The target is a helix-turn-helix transcriptional regulator from Microbacterium, possibly just one domain of it: MTDGTAQIADKTRGVAAEKRLSQETIAATLGISRQAVNARFTGKVPFTAPEILTLAEATDLPVSRFFPERAS

The starting binder is a nanobody: QVQLQESGGGLVQPGGSLRLSCAASGRTSSTNIMGWFRQAPGKGREFVASINWRDGSIDYTDSVKGRFTISRDNAKNTMYLQMNNLKPEDTATYYCARQALLTPRIRISRVNHWGQGTQVTVSS

In silico complex, binder last:
């Protein structure tokens, strides 16, 4: 598991909590199983770019909220 | 950005019919639910009808069942509301709504994009 995958998973779990989105709702929204959502939230499987774009739209947040800030 | 454009509103006598259209443009690939809401003067915006864009399942508020029919044309990214046997109580501004989250029912607090609204007036 890469740093980026884990960092995006952390950000996405934070967004889901903030917006009160269940894994079931996210699974339905993305068209994947709840098990597949859990694998993404734990960092075992990366979210795809289209999946992140969909979540950003659904939550009315900029895509950048799903990505770590680059360290200088 | 998604834009929603309603059309088809107007003035009609009781018992008459109108067909509303909602054309969606822009990034529409993440649309999971589209629906119609309406707002009468002095009232809140209320649910009328919705269609699950994924599987085609449809929901209506009780007061329009049997009179209104929601449908879609995927090739044109357009949703329709056929309104038959119109009553004075149907007078309202009708809003097209698009929701990216796939929830059991469209929820006003989760709608991502609204159209500008189209006026439907039913009076003798």

The target site comprises helical residues Lys19, Thr25, Ala28, Thr29, Thr54, Glu57, Ala58 and Thr59, and loop residues Arg20, Leu21 and Asp60. Numbering runs sequentially along each chain, not by an antibody scheme. Every structure and outcome here is a model's prediction, not a measurement. Edits are always to the binder, and each mutant is built from and compared with the incumbent, the best design so far.

Binder Arg54 in CDR2 hydrogen-bonds to target Thr29's backbone, and Arg98 in CDR3 salt-bridges target Glu57. What does Arg54Tyr + Arg98Leu do?

Result: Computed binding goes down sharply, and no reliable pose emerges. Losing either polar contact could be responsible.

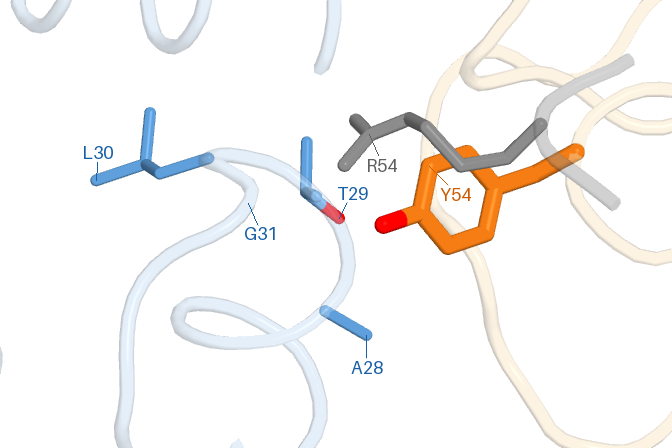
Arg54Tyr near target Ala28 and Thr29, with the old side chain gray, the new one orange and target residues blue. Throughout, dashed lines are the polar contacts of just the one model drawn; a bond that most other predictions lack is treated as absent in the text.

Binder Ser30 in CDR1 rests on target Thr54 and hydrogen-bonds to Glu57, which binder His113 grazes. How does Ser30Ala + His113Trp fare?

Result: The modelled interface deteriorates badly, leaving the binder's placement uncertain. The missing hydroxyl or the bulky tryptophan may be to blame.

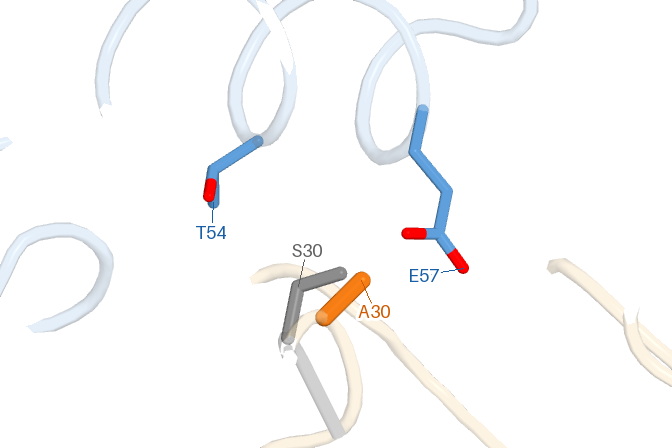
Ser30Ala, overlaid on the incumbent's pose, beside target Thr54 and Glu57.

Binder Arg27 brushes target Leu53 and Glu57, while binder Leu101 packs against target Leu21 and Ala58. What follows from Arg27Ser + Leu101Asn?

Result: Predicted affinity decreases greatly, with no dependable pose. Polar asparagine probably suits that hydrophobic patch poorly, though neither edit is tested alone.

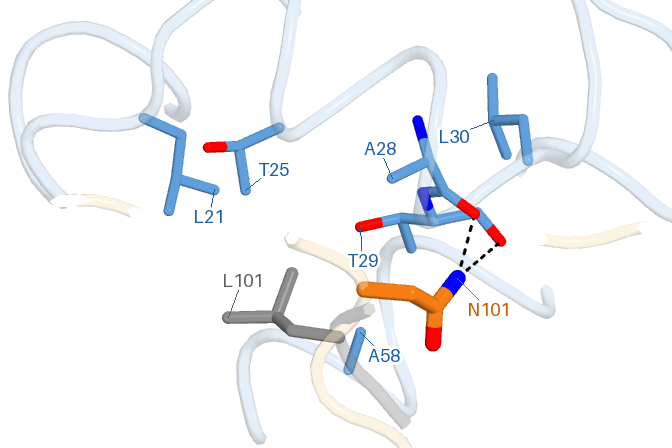
Leu101Asn among target Leu21, Thr25 and Ala58.

Binder Ala100 lies against target Glu57 and Ala58; binder Ile108 has no lasting contact. What about Ala100Arg + Ile108Glu?

Result: The modelled interaction gets much stronger, and this mutant becomes the incumbent. Arg100 keeps the packing and adds a salt bridge to Glu57, making it a likelier contributor than Glu108, which finds no steady partner. Binder Thr31 and Leu101 gain packing, while Ser30, Asn32 and Arg54 lose their original hydrogen bonds.

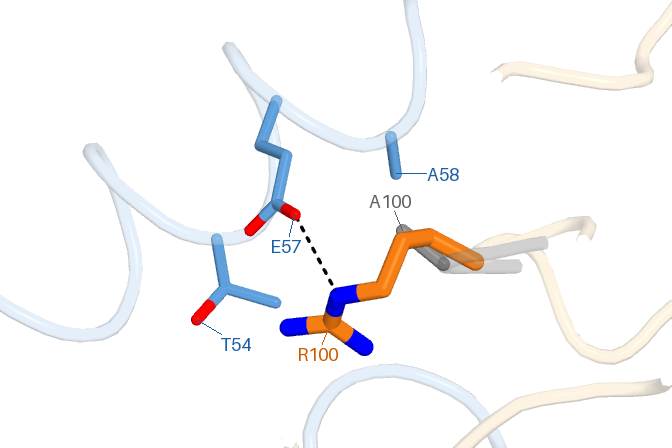
Ala100Arg beside target Thr54, Glu57 and Ala58.

Binder Thr103 skims target Thr25, and binder Arg110 hydrogen-bonds to target Lys19's backbone. What does Thr103Pro + Arg110Tyr change?

Result: Computed binding goes far down. Pro103 packs against Thr25, and Tyr110 bonds to the target's Lys19 and Arg20 backbones and touches Leu21. Binder Thr31 loses its packing, however, and Asn112 its bond to target Glu57's backbone. Proline may constrain CDR3 unfavorably.

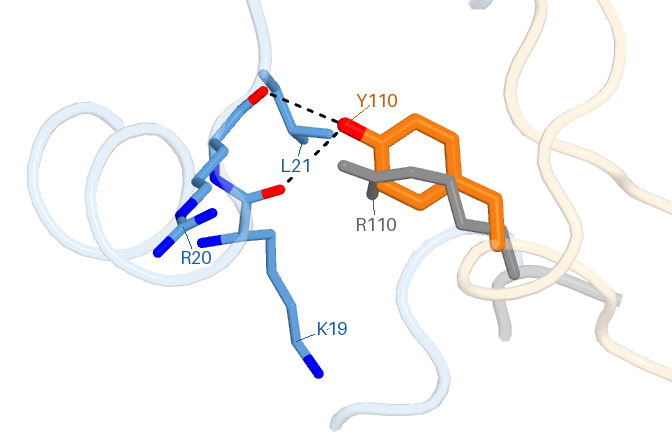
Arg110Tyr beside target Lys19, Arg20 and Leu21.

In the incumbent, Arg54 bonds to target Ala28's backbone and Arg110 to Lys19's. How does Arg54Gly + Arg110Tyr compare?

Result: The modelled interface improves, and both edits are kept. Gly54 has no steady contact, and binder Thr31 and Leu101 lose some packing, but Tyr110 retains the Lys19 bond and adds hydrophobic contact with target Leu21. This casts suspicion on the previous mutant's proline, although removing Arg54 could itself help.

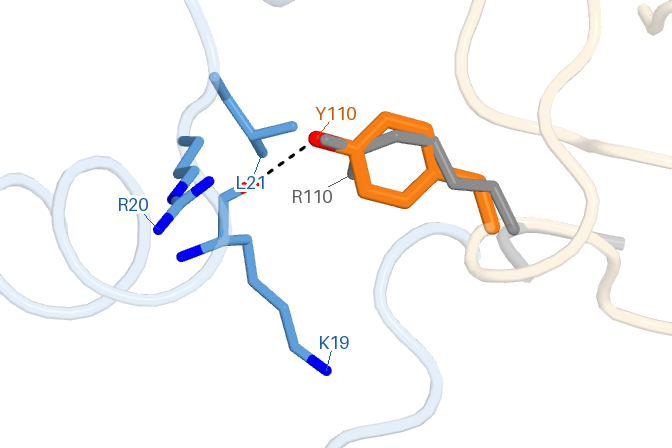
Arg110Tyr with target Lys19, Arg20 and Leu21.

Binder Arg100 packs against target Glu57 and Ala58 and pairs with Glu57's charge; binder Thr103 grazes target Thr25. What comes of Arg100Thr + Thr103His?

Result: Predicted affinity decreases steeply, and the pose is unresolved. Short, uncharged threonine plausibly cannot replace arginine, but histidine may also interfere.

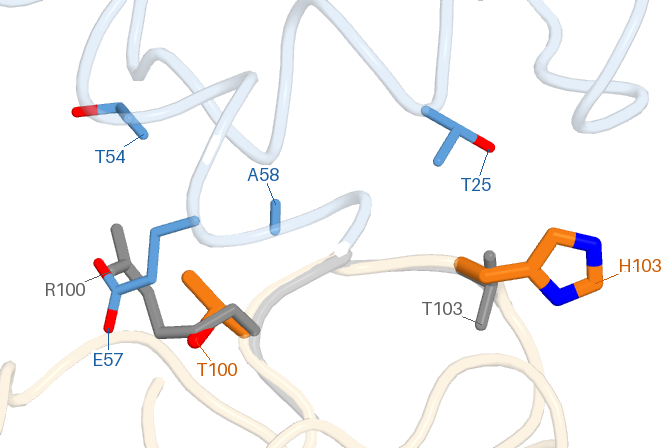
Arg100Thr + Thr103His near target Thr25, Glu57 and Ala58.

Binder Asn112 hydrogen-bonds to target Asp60 and the backbones of Arg100's partners, Glu57 and Ala58. Binder Thr103 and Pro104 brush target Thr25. What about Arg100Tyr + Thr103Arg + Pro104Leu + Asn112Phe?

Result: The modelled interaction gets much weaker, without a trustworthy pose. Phenylalanine cannot supply asparagine's side-chain hydrogen bonds, but four simultaneous edits obscure the cause.

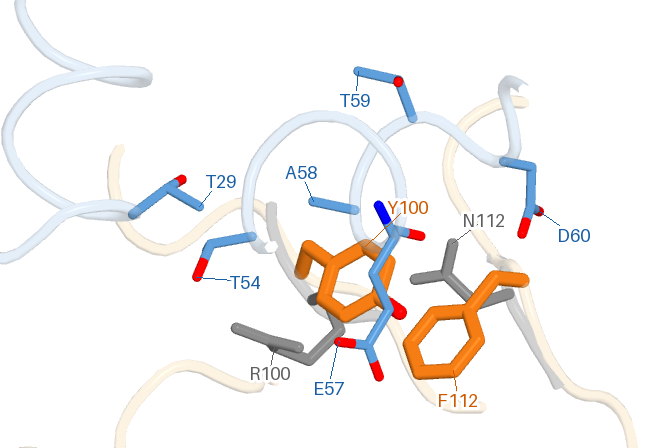
Arg100Tyr + Asn112Phe, overlaid on the incumbent's pose, near target Glu57, Ala58 and Asp60.

Binder Thr31, Asp55 and Ser109 lack steady contacts, and Thr103 only skims target Thr25. What does Thr31Asn + Asp55Ser + Thr103Ser + Ser109Asp do?

Result: Computed binding goes up, and all four edits carry forward. Asp109 salt-bridges target Arg20, whose backbone gains a bond from binder Tyr110. The other edited positions gain no contacts, so charge pairing seems the likeliest explanation.

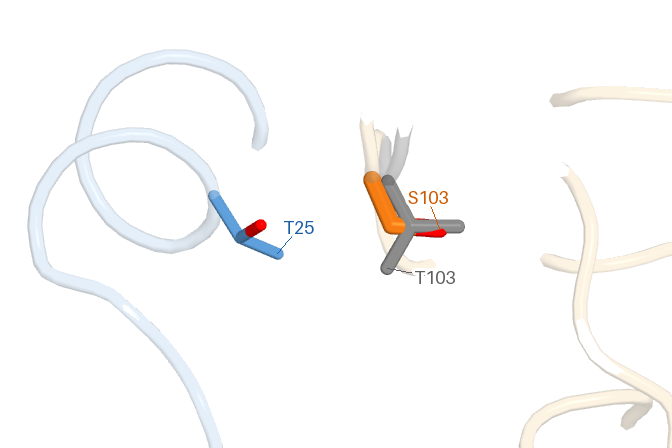
Thr103Ser beside target Thr25.

Binder Leu102 packs against target Ala28 and Thr29, its backbone bonding to Thr29, while binder Arg100 holds target Glu57. How does Arg100Trp + Leu102Gly fare?

Result: The modelled interface deteriorates severely, and no clear pose remains. Losing the leucine and introducing a large ring could each contribute.

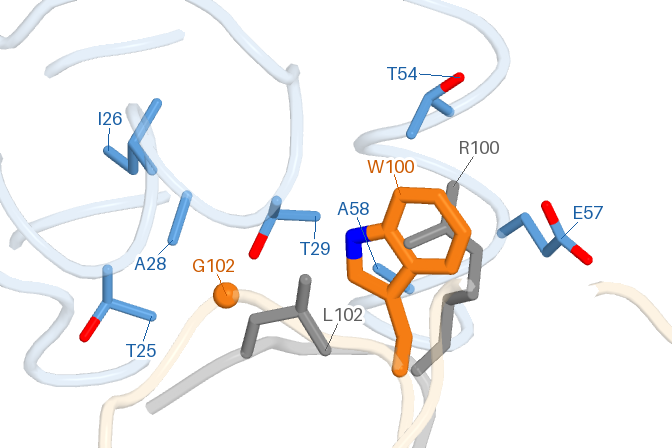
Arg100Trp + Leu102Gly, overlaid on the incumbent's pose, near target Ala28, Thr29 and Glu57.

Binder Ser103 grazes target Thr25, and binder Asp109 pairs with target Arg20. What follows from Ser103Asn + Asp109Glu?

Result: Predicted affinity decreases. Glu109 keeps the salt bridge and Asn103 packs against Thr25, so the contacts do not explain the decline.

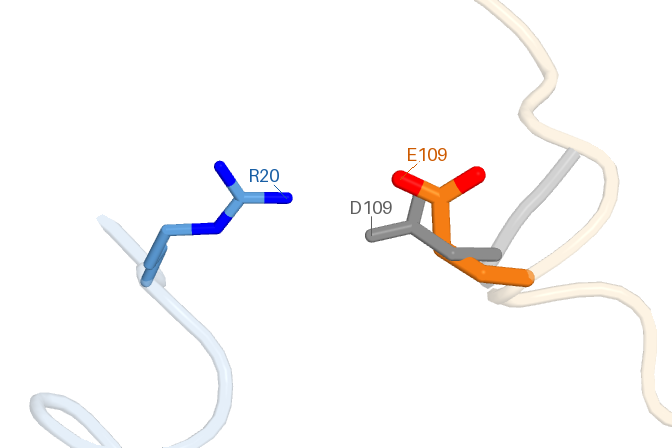
Asp109Glu beside target Arg20.

With binder Arg100 on target Glu57 and Ala58, and binder Leu102 on target Ala28 and Thr29, what does Arg100Phe + Leu102Thr do?

Result: Computed binding goes down heavily, and the binder cannot be placed reliably. A rigid ring may fit poorly at 100, or threonine may offer too little hydrophobic surface at 102.

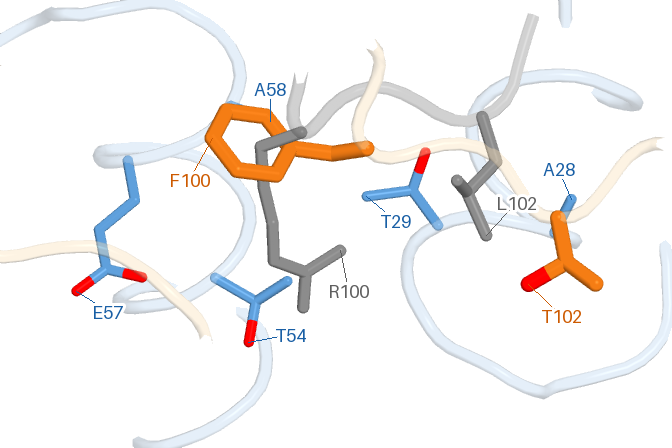
Arg100Phe + Leu102Thr near target Ala28, Thr29, Glu57 and Ala58.

Given those same contacts, plus binder Ser103 near target Thr25 and binder Asp109 bridging target Arg20, how does Arg100Lys + Leu102Val + Ser103Thr + Asp109Ser compare?

Result: The modelled interaction gets weaker. Lys100, Val102 and Thr103 preserve their predecessors' contacts, suggesting that the lost Arg20 salt bridge matters. Binder Tyr110 also loses its Arg20 bond, and Asn112 its packing against target Asp60.

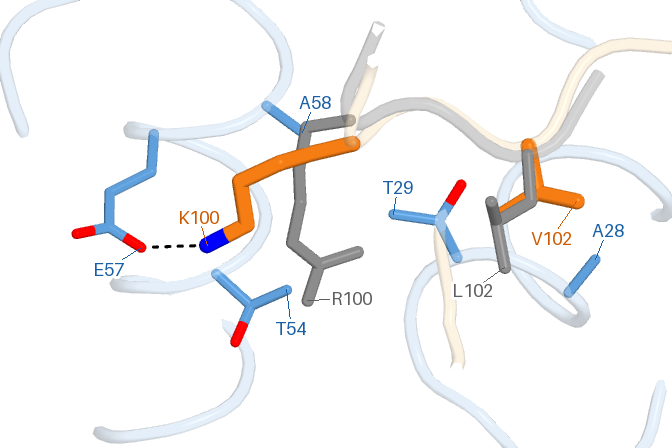
Arg100Lys + Leu102Val near target Ala28, Thr29, Glu57 and Ala58.

Binder Tyr110 touches target Leu21 and bonds to the Lys19 and Arg20 backbones; binder Arg100 bridges target Glu57. What about Arg100Ala + Tyr110Arg?

Result: Predicted affinity decreases sharply. Ala100 packs only against target Ala58, and Arg110 keeps the backbone bonds without the Leu21 packing. Binder Arg98 takes over the Glu57 salt bridge, so reduced packing may be the greater cost.

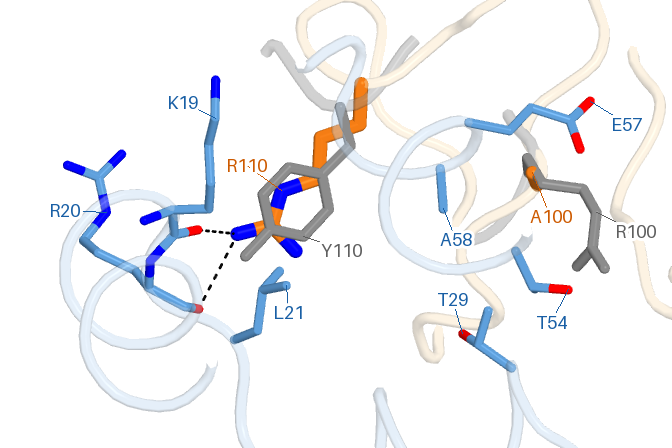
Arg100Ala + Tyr110Arg near target Lys19, Arg20, Leu21, Glu57 and Ala58.

Binder Arg100 still engages target Glu57 and Ala58, and binder Leu102 covers target Ala28 and Thr29. What comes of Arg100Leu + Leu102Val?

Result: Computed binding is about unchanged, and the incumbent stays. Both new residues retain the packing, and binder Asn31 gains a bond to target Thr29's backbone. The salt bridge disappears, suggesting that aliphatic packing supplies much of position 100's value.

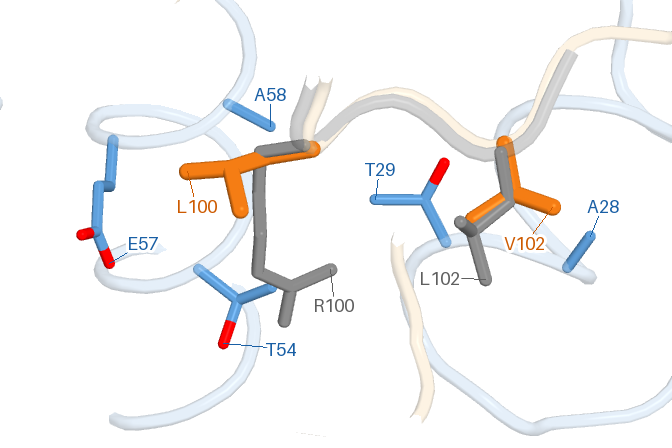
Arg100Leu + Leu102Val near target Ala28, Thr29, Glu57 and Ala58.

Binder Leu102 rests on target Ala28 and Thr29, and binder Tyr110 on the target's Lys19 to Leu21 stretch. How does Leu102Gly + Tyr110Arg fare?

Result: The modelled interface deteriorates greatly. Gly102 keeps only its backbone bond, and Arg110 hardly reaches the target. New polar contacts from binder Arg98 and Arg100 apparently cannot compensate.

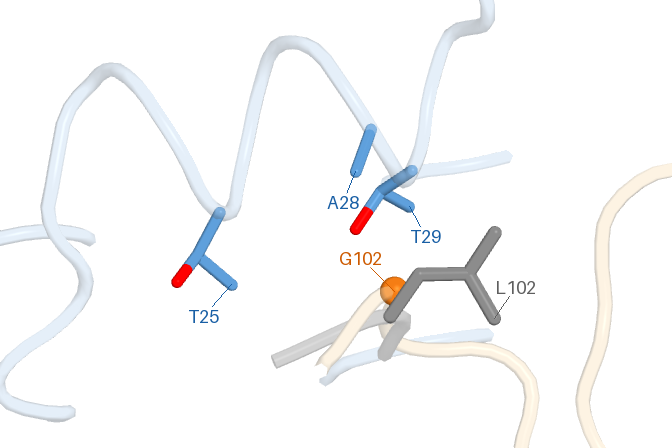
Leu102Gly beside target Thr25, Ala28 and Thr29.

Binder Arg107 sits near the like-charged target Arg20, while binder Leu102 contacts target Ala28 and Thr29. What does Leu102Trp + Arg107His do?

Result: The modelled interaction gets far weaker. His107 has no steady contact, and Trp102 keeps leucine's partners. Binder Arg98 and Arg100 gain contacts, but Tyr110 loses its bonds and packing, perhaps because the bulky indole shifts the loop.

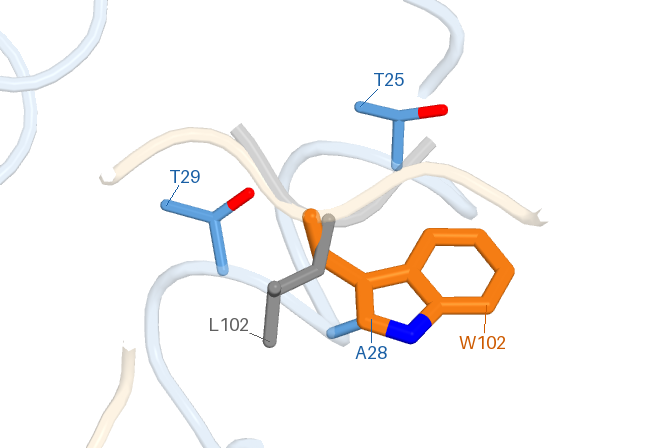
Leu102Trp beside target Thr25, Ala28 and Thr29.

Binder Arg100, Leu102 and Asp109 engage target Glu57, Thr29 and Arg20 respectively, and binder Ser103 brushes target Thr25. What follows from Arg100Lys + Leu102Ala + Ser103Thr + Asp109Leu?

Result: Predicted affinity decreases by a wide margin. Lys100 still bridges Glu57, but Ala102 stops packing against Thr29, and both the salt bridge and binder Tyr110's bond to Arg20 vanish. The earlier lysine mutant declines less, implicating Ala102, Leu109 or both.

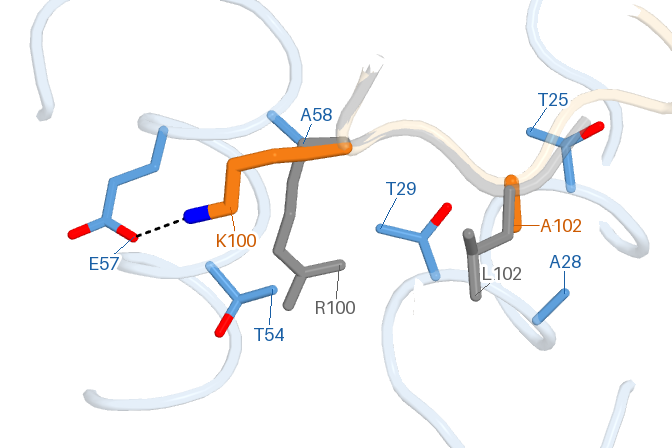
Arg100Lys + Leu102Ala near target Ala28, Thr29, Glu57 and Ala58.

The best design overall carries Thr31Asn + Arg54Gly + Asp55Ser + Ala100Arg + Thr103Ser + Ile108Glu + Ser109Asp + Arg110Tyr, with a confidently modelled interface and predicted affinity far above the start: QVQLQESGGGLVQPGGSLRLSCAASGRTSSNNIMGWFRQAPGKGREFVASINWGSGSIDYTDSVKGRFTISRDNAKNTMYLQMNNLKPEDTATYYCARQRLLSPRIREDYVNHWGQGTQVTVSS

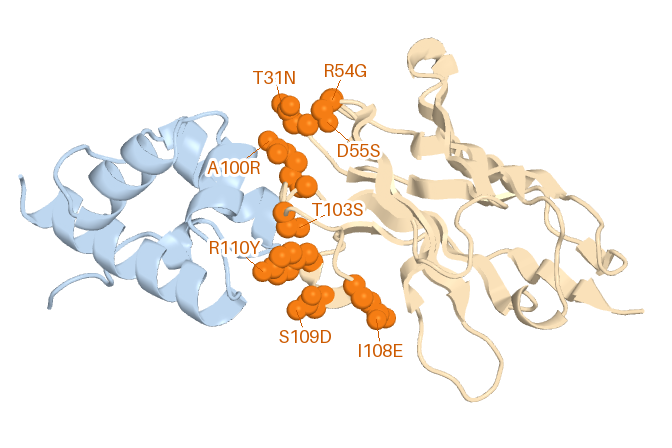
The final complex, with the target pale blue, the binder pale orange and side chains that differ from the start as orange spheres.

The predictions favor an interface carried by CDR3. Binder position 100 suits a long aliphatic stretch against target Glu57 and Ala58: arginine adds a salt bridge, though leucine, paired with Val102, does about as well. Leu101 covers target Leu21, Thr25 and Ala58, and a medium hydrophobic residue at 102 covers target Ala28 and Thr29. Aspartate at 109 pairs with target Arg20, tyrosine at 110 combines backbone bonds with packing against target Leu21, and Asn112 hydrogen-bonds to target Ala58 and Asp60.

Because edits always come in combination, the warnings are inferences. The predictions disfavor small or aromatic residues at 100, asparagine at 101, tiny, polar or very bulky residues at 102, proline at 103, losing the acid at 109, and restoring arginine at 110.